# Side chains at the interface: a minibinder for a CdiA nuclease domain

Our target is the tRNA nuclease CdiA C-terminal domain-containing protein from Bacillota.

Target sequence: MLKTDPDTAFFWSGRTNGIGGADRAAEIAKTKGGVTLESTIFDKNIKMPEWDFNNPDSIKAWEDASAEYAKQVSGEIRAVVGKELREGNIWENVELPRLKQNPNVSKITIIDQETGIEKIIFER

Starting minibinder: SEEAAREAVEEFKNNFKGAYQLFLEASGMSESELDKALLEAAKSSKGDPLEAIMNYLADQFKALGAEEGYRQLMKESYEYSRDMQ

All structures and binding effects here are computed estimates, and only experiments could confirm them.

## 1. Glu79Phe

We begin with Glu79Phe in the binder, and the predicted effect is strongly negative. The glutamate lies against target Trp12, Gly20 and Ala22 and hydrogen-bonds to the Ala22 backbone. Phenylalanine still touches Trp12 and Ala22 but gives up the rest, suggesting that this site suits glutamate's particular mix of shape and charge.

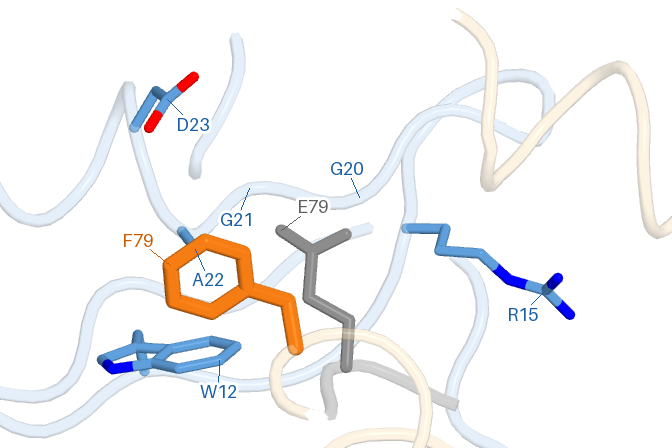
Glu79Phe near target Trp12, Gly20 and Ala22, with the old side chain gray, the new one orange and target residues blue. Only one of the repeated predictions is pictured each time, with dashes for its possible hydrogen bonds; some don't hold up in repeat predictions, and the text doesn't count them.

## 2. Met74Gln

With Met74Gln, computed binding goes up. Methionine, in the binder's fifth helix, simply rests against target Phe53. Glutamine keeps that contact and adds hydrogen bonds to target Asp52 and the Phe53 backbone, while its own backbone bonds to Trp51. A neutral amide of similar length probably makes better use of this loop's polar groups. This variant becomes the current lead.

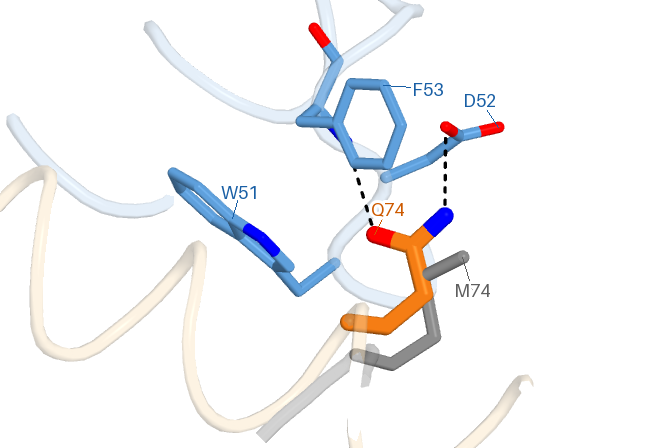
Met74Gln beside target Trp51, Asp52 and Phe53.

## 3. Ser77Val

Ser77Val gives a large predicted loss. The binder's serine hydrogen-bonds to target Trp51 and sits against Phe53, whereas the valine variant cannot be placed reliably on the target. Losing the hydroxyl and adding branched bulk may both matter.

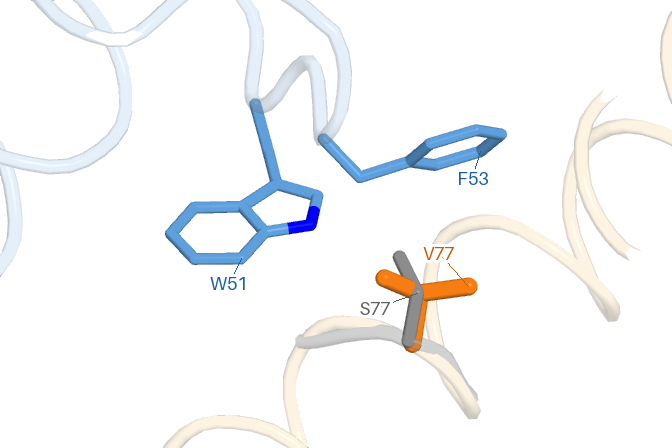
Ser77Val with target Trp51 and Phe53.

## 4. Arg82Gln, Asp83Ser and Gln85Phe

Together, Arg82Gln, Asp83Ser and Gln85Phe are computed to be highly unfavorable. The binder's salt bridges from Arg82 to target Glu95 and from Asp83 to target Arg15 vanish, although Gln82 still reaches Trp12 and Ser66. Phe85 trades contacts with target Glu63 and Ile90 for Val94. The missing charge pairs are plausible causes, but we cannot separate the substitutions.

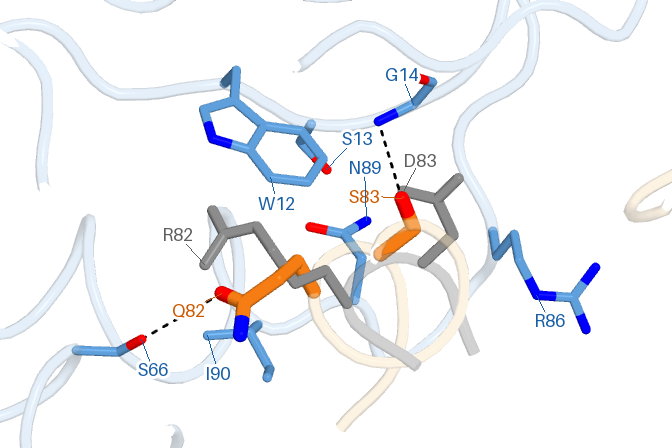
Arg82Gln and Asp83Ser near target Trp12, Gly14, Ser66 and Ile90.

## 5. Asn14His

For Asn14His, in the binder's first helix, we see a large predicted gain. Asparagine only grazes target Gly18. Histidine settles against Asn17 and Gly18 and hydrogen-bonds to the Gly18 backbone and to Glu84, so its polar ring appears to bridge separate target loops. The current lead now carries His14 and Gln74.

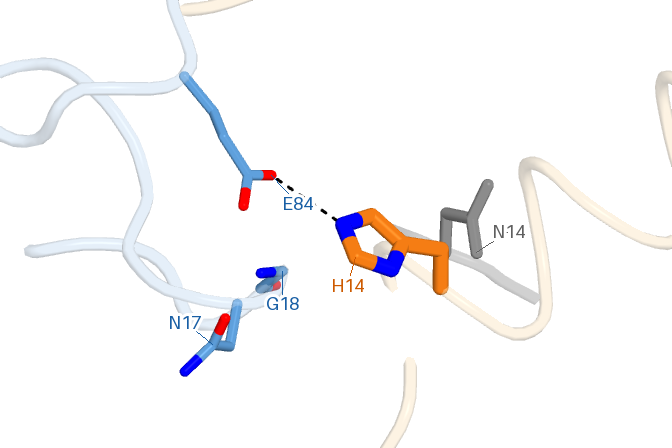
Asn14His among target Asn17, Gly18 and Glu84.

## 6. Asn55Phe, Leu73Ile and Asp83Val

Combine Asn55Phe, Leu73Ile and Asp83Val, and computed binding goes down sharply. The binder's Phe55 gains contact with target Phe53 but loses the hydrogen bond to Asn54, while Ile73 touches Phe53 much as leucine does. Val83 abandons aspartate's links to target Gly14, Arg15 and Arg86. The added hydrophobic surface apparently cannot repay these polar losses.

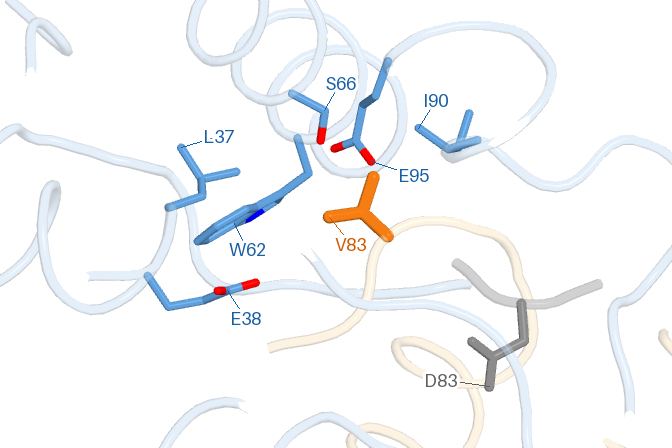
Asp83Val with target Trp62, Ser66, Ile90 and Glu95, the old binder laid onto the new pose.

## 7. Glu76Ala

The predicted effect of Glu76Ala is negative. The binder's glutamate only brushes target Arg15, and the alanine even gains a backbone hydrogen bond to it. These contacts do not explain the result, though removing a negative charge near an arginine could contribute.

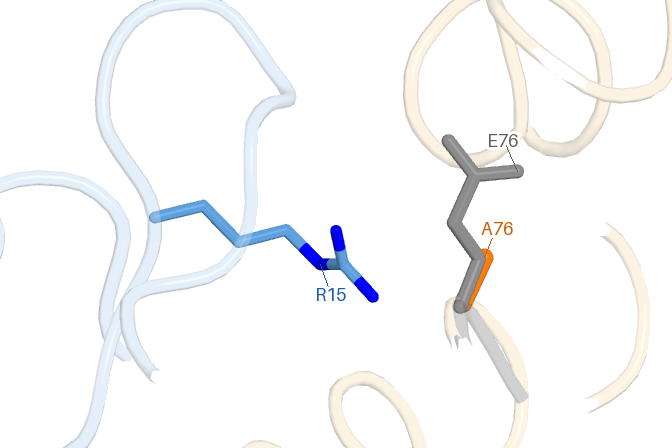
Glu76Ala beside target Arg15.

## 8. His14Arg, Gln74Leu and Tyr78Arg

His14Arg, Gln74Leu and Tyr78Arg together bring a large predicted loss. The binder's Arg14 and Leu74 lose the hydrogen bonds their predecessors make. Tyr78 nestles among target Trp12, Trp51 and Trp62 and hydrogen-bonds to Glu38; arginine forms a salt bridge there but loses Trp12. Any of these changes could contribute.

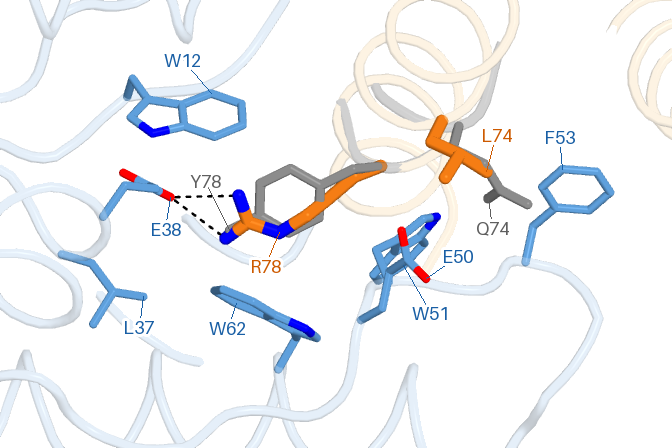
Tyr78Arg and Gln74Leu with target Trp12, Glu38, Trp51, Phe53 and Trp62.

## 9. Glu79His, Arg82Asn and Asp83Asn

Next come Glu79His, Arg82Asn and Asp83Asn, a set computed to be very unfavorable. The binder's His79 loses the bond to the target Ala22 backbone. Asn82 and Asn83 retain some contacts, but neither can form a salt bridge, to target Glu95 or Arg15 respectively. Polarity alone seems a poor replacement for charge along this stretch.

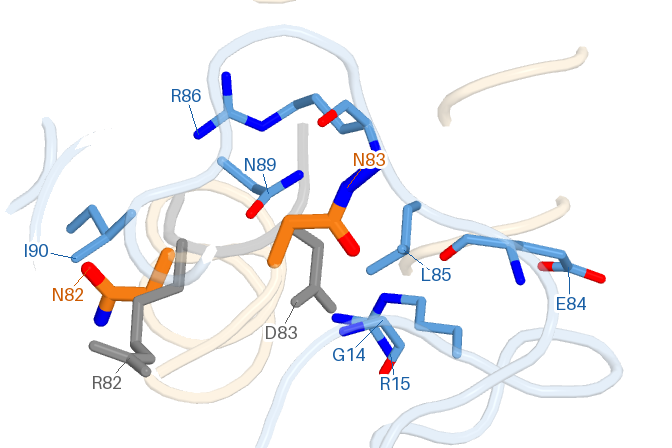
Asp83Asn and Arg82Asn near target Gly14, Arg15, Arg86 and Ile90.

## 10. Asn15Asp

With Asn15Asp, computed binding goes down steeply. The binder's asparagine hydrogen-bonds to target Arg15. Aspartate forms salt bridges with Arg15 and Arg86, but it also sits close to the negative Glu84, and the neighboring binder His14 loses its bond to the Gly18 backbone. Repulsion and local rearrangement may outweigh the new charge pairs.

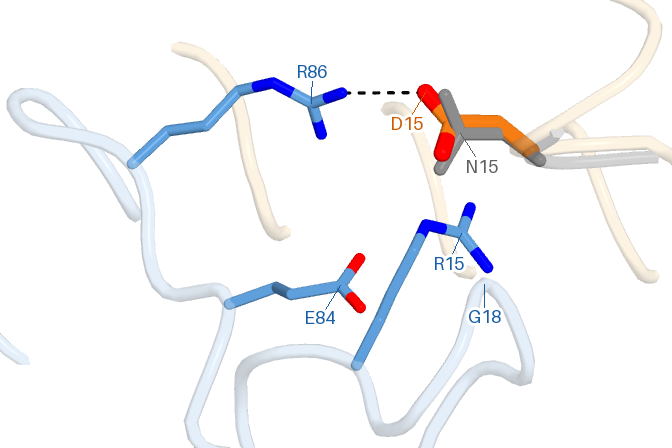
Asn15Asp among target Arg15, Gly18, Glu84 and Arg86.

## 11. Lys17Glu, Asn55Glu and Tyr78Gln

For Lys17Glu, Asn55Glu and Tyr78Gln, the predicted effect is strongly negative. The binder's Glu17 lets go of target Ile19, and Glu55 loses the bond to Asn54. Gln78 keeps only Trp51 from tyrosine's surroundings. Emptying that aromatic pocket is probably costly, though this variant does not isolate it.

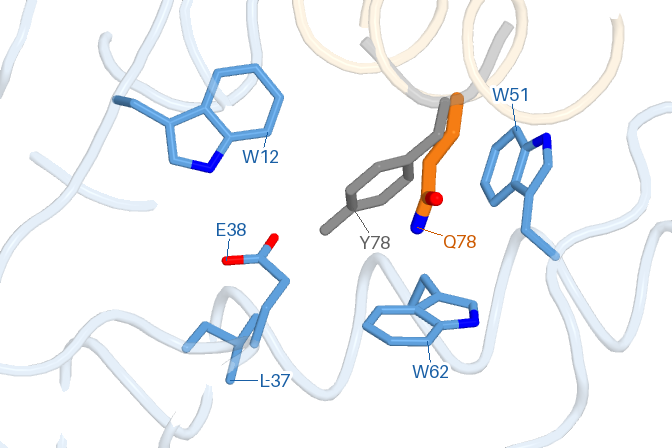
Tyr78Gln with target Trp12, Glu38, Trp51 and Trp62.

## 12. Glu79Asn

Glu79Asn produces a large predicted loss. Like glutamate, asparagine touches target Trp12 and Gly20 and bonds to the Ala22 backbone, and it even adds a bond to the Gly21 backbone. So hydrogen bonding here is not enough. Binder Asp83 also loses bonds to target Gly14 and Arg86, hinting that glutamate's length or charge helps position the helix.

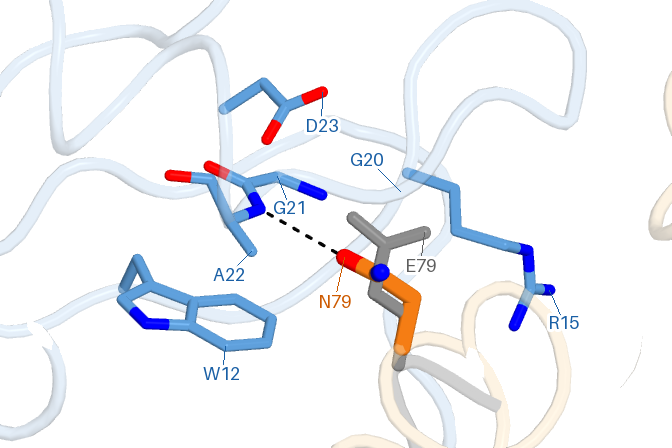
Glu79Asn near target Trp12, Gly20, Gly21 and Ala22.

## 13. Tyr80Gly

Tyr80Gly is computed to be highly unfavorable. Both residues merely skim target Arg15, so direct contacts offer little explanation. Glycine may loosen the binder's fifth helix, which would fit binder Arg82 losing its side-chain packing with target Ile90.

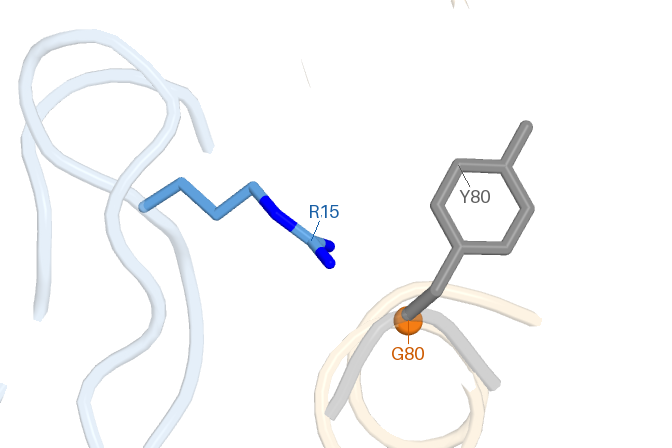
Tyr80Gly beside target Arg15.

## 14. Gln74Met, Glu79Tyr and Gln85Met

Under Gln74Met, Glu79Tyr and Gln85Met, computed binding goes far down. No dependable bound arrangement emerges, so we cannot read new contacts. The variant undoes the earlier improvement at binder position 74 and puts another ring at 79, either of which could hurt.

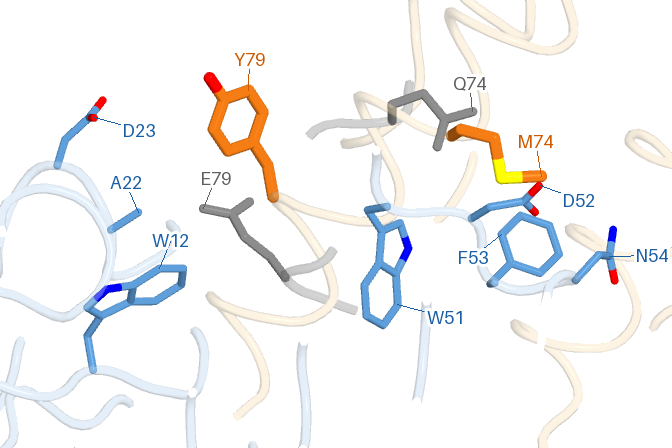
Glu79Tyr and Gln74Met with target Trp12, Ala22, Asp52 and Phe53.

## 15. Gln74Asp

The outcome for Gln74Asp is a large predicted loss. Glutamine engages target Trp51, Asp52 and Phe53, while aspartate keeps only a glancing contact with Trp51. It is probably too short, and its charge is a poor match for Asp52.

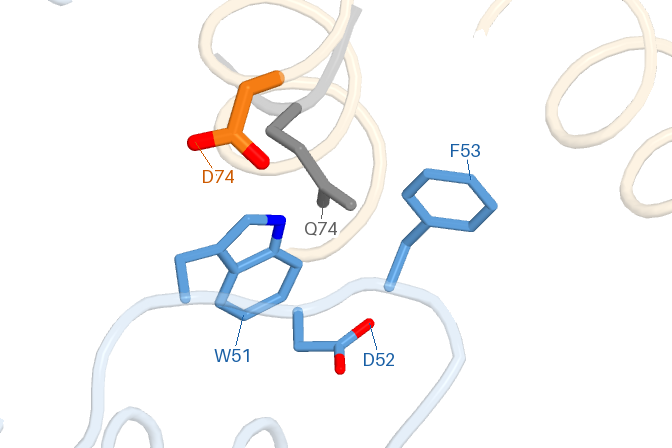
Gln74Asp beside target Trp51, Asp52 and Phe53.

## 16. Leu73Gln, Gln74Glu and Tyr78Pro

Leu73Gln, Gln74Glu and Tyr78Pro have a strongly negative predicted effect. The binder's placement becomes uncertain, leaving us to reason from chemistry. Gln73 removes a hydrophobic partner for target Phe53, Glu74 may repel target Asp52, and Pro78 takes away the tyrosine ring while likely distorting the helix.

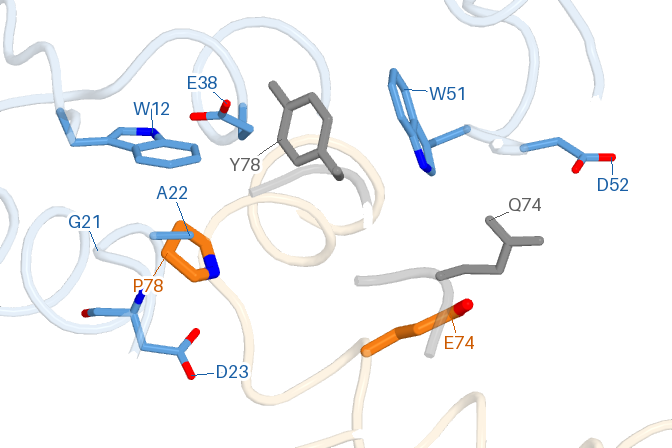
Tyr78Pro and Gln74Glu near target Trp12, Glu38, Trp51 and Asp52, the variant laid onto the earlier design's pose.

## 17. Arg82Ile

With Arg82Ile alone, computed binding goes down substantially. Arginine lies along target Trp12 and Ile90, hydrogen-bonds to Ser66 and the Trp12 backbone, and pairs with Glu95. Isoleucine offers only nonpolar contact with Trp12 and Trp62. This site appears to need both a long hydrocarbon stem and a charged tip.

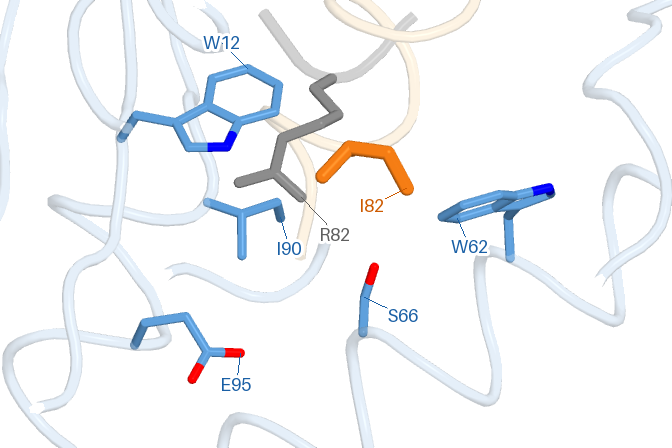
Arg82Ile among target Trp12, Trp62, Ser66, Ile90 and Glu95.

## 18. Glu51Leu, Ala58Leu and Ser81His

Glu51Leu, Ala58Leu and Ser81His together yield a predicted gain. In the binder's fourth helix, the old glutamate and alanine hardly reach the target, whereas both leucines meet its Phe53. His81 keeps serine's contact with target Trp51, extends to Ile59 and hydrogen-bonds to Glu63. Fuller packing and the added bond may both help, so the credit belongs to the set. This variant becomes the current lead.

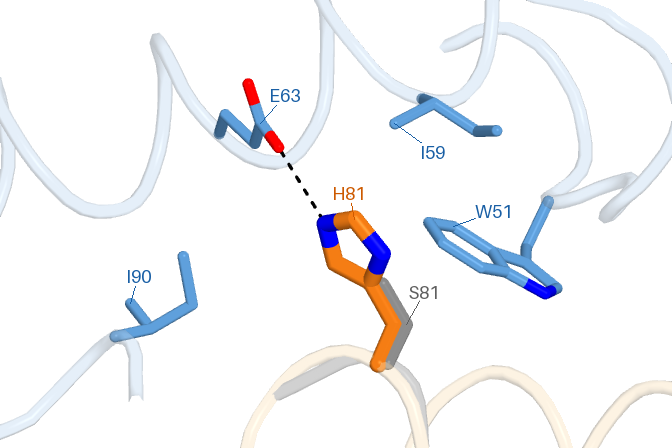
Ser81His with target Trp51, Ile59, Glu63 and Ile90.

## What the predictions favor

The best design carries Asn14His, Glu51Leu, Ala58Leu, Met74Gln and Ser81His. It shows a large predicted gain over the start, and its interface is modelled with confidence.

Final minibinder: SEEAAREAVEEFKHNFKGAYQLFLEASGMSESELDKALLEAAKSSKGDPLLAIMNYLLDQFKALGAEEGYRQLQKESYEYHRDMQ

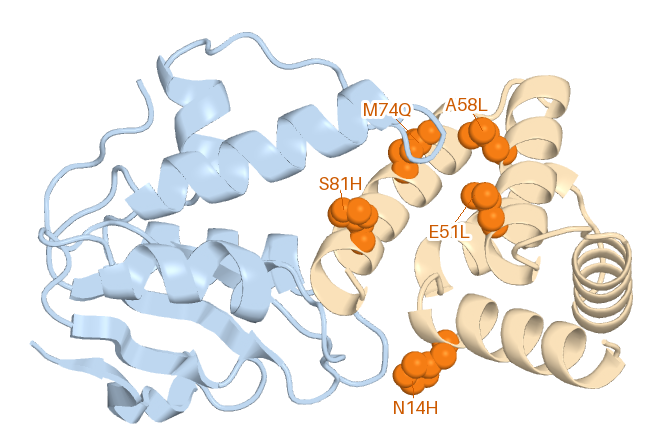
The whole final complex, with the target pale blue, the binder pale orange and side chains that differ from the start as orange spheres.

The binder's fifth helix carries most of the interface. There the predictions favor a long neutral amide at 74 for the target's Trp51 to Phe53 loop, a small hydroxyl at 77, glutamate at 79 beside target Ala22, and arginine at 82 reaching target Glu95. Tyr78 in the tryptophan pocket and Asp83 opposite target Arg15 also look worth keeping, though they change only in combinations.

Around that core, the predictions favor binder His14 between the target's Gly18 and Glu84 loops, with neutral Asn15 next door. They also favor, as a group, leucines at 51 and 58 around target Phe53 and histidine at 81 facing target Glu63.

They argue against acidic side chains close to target Asp52 or Glu84, rings at binder position 79, glycine or proline in the fifth helix, and trading established polar contacts for hydrophobic ones. Even the lightly engaged binder Glu76 and Tyr80 are costly to trim in these models, so a residue with little direct contact may still be worth keeping.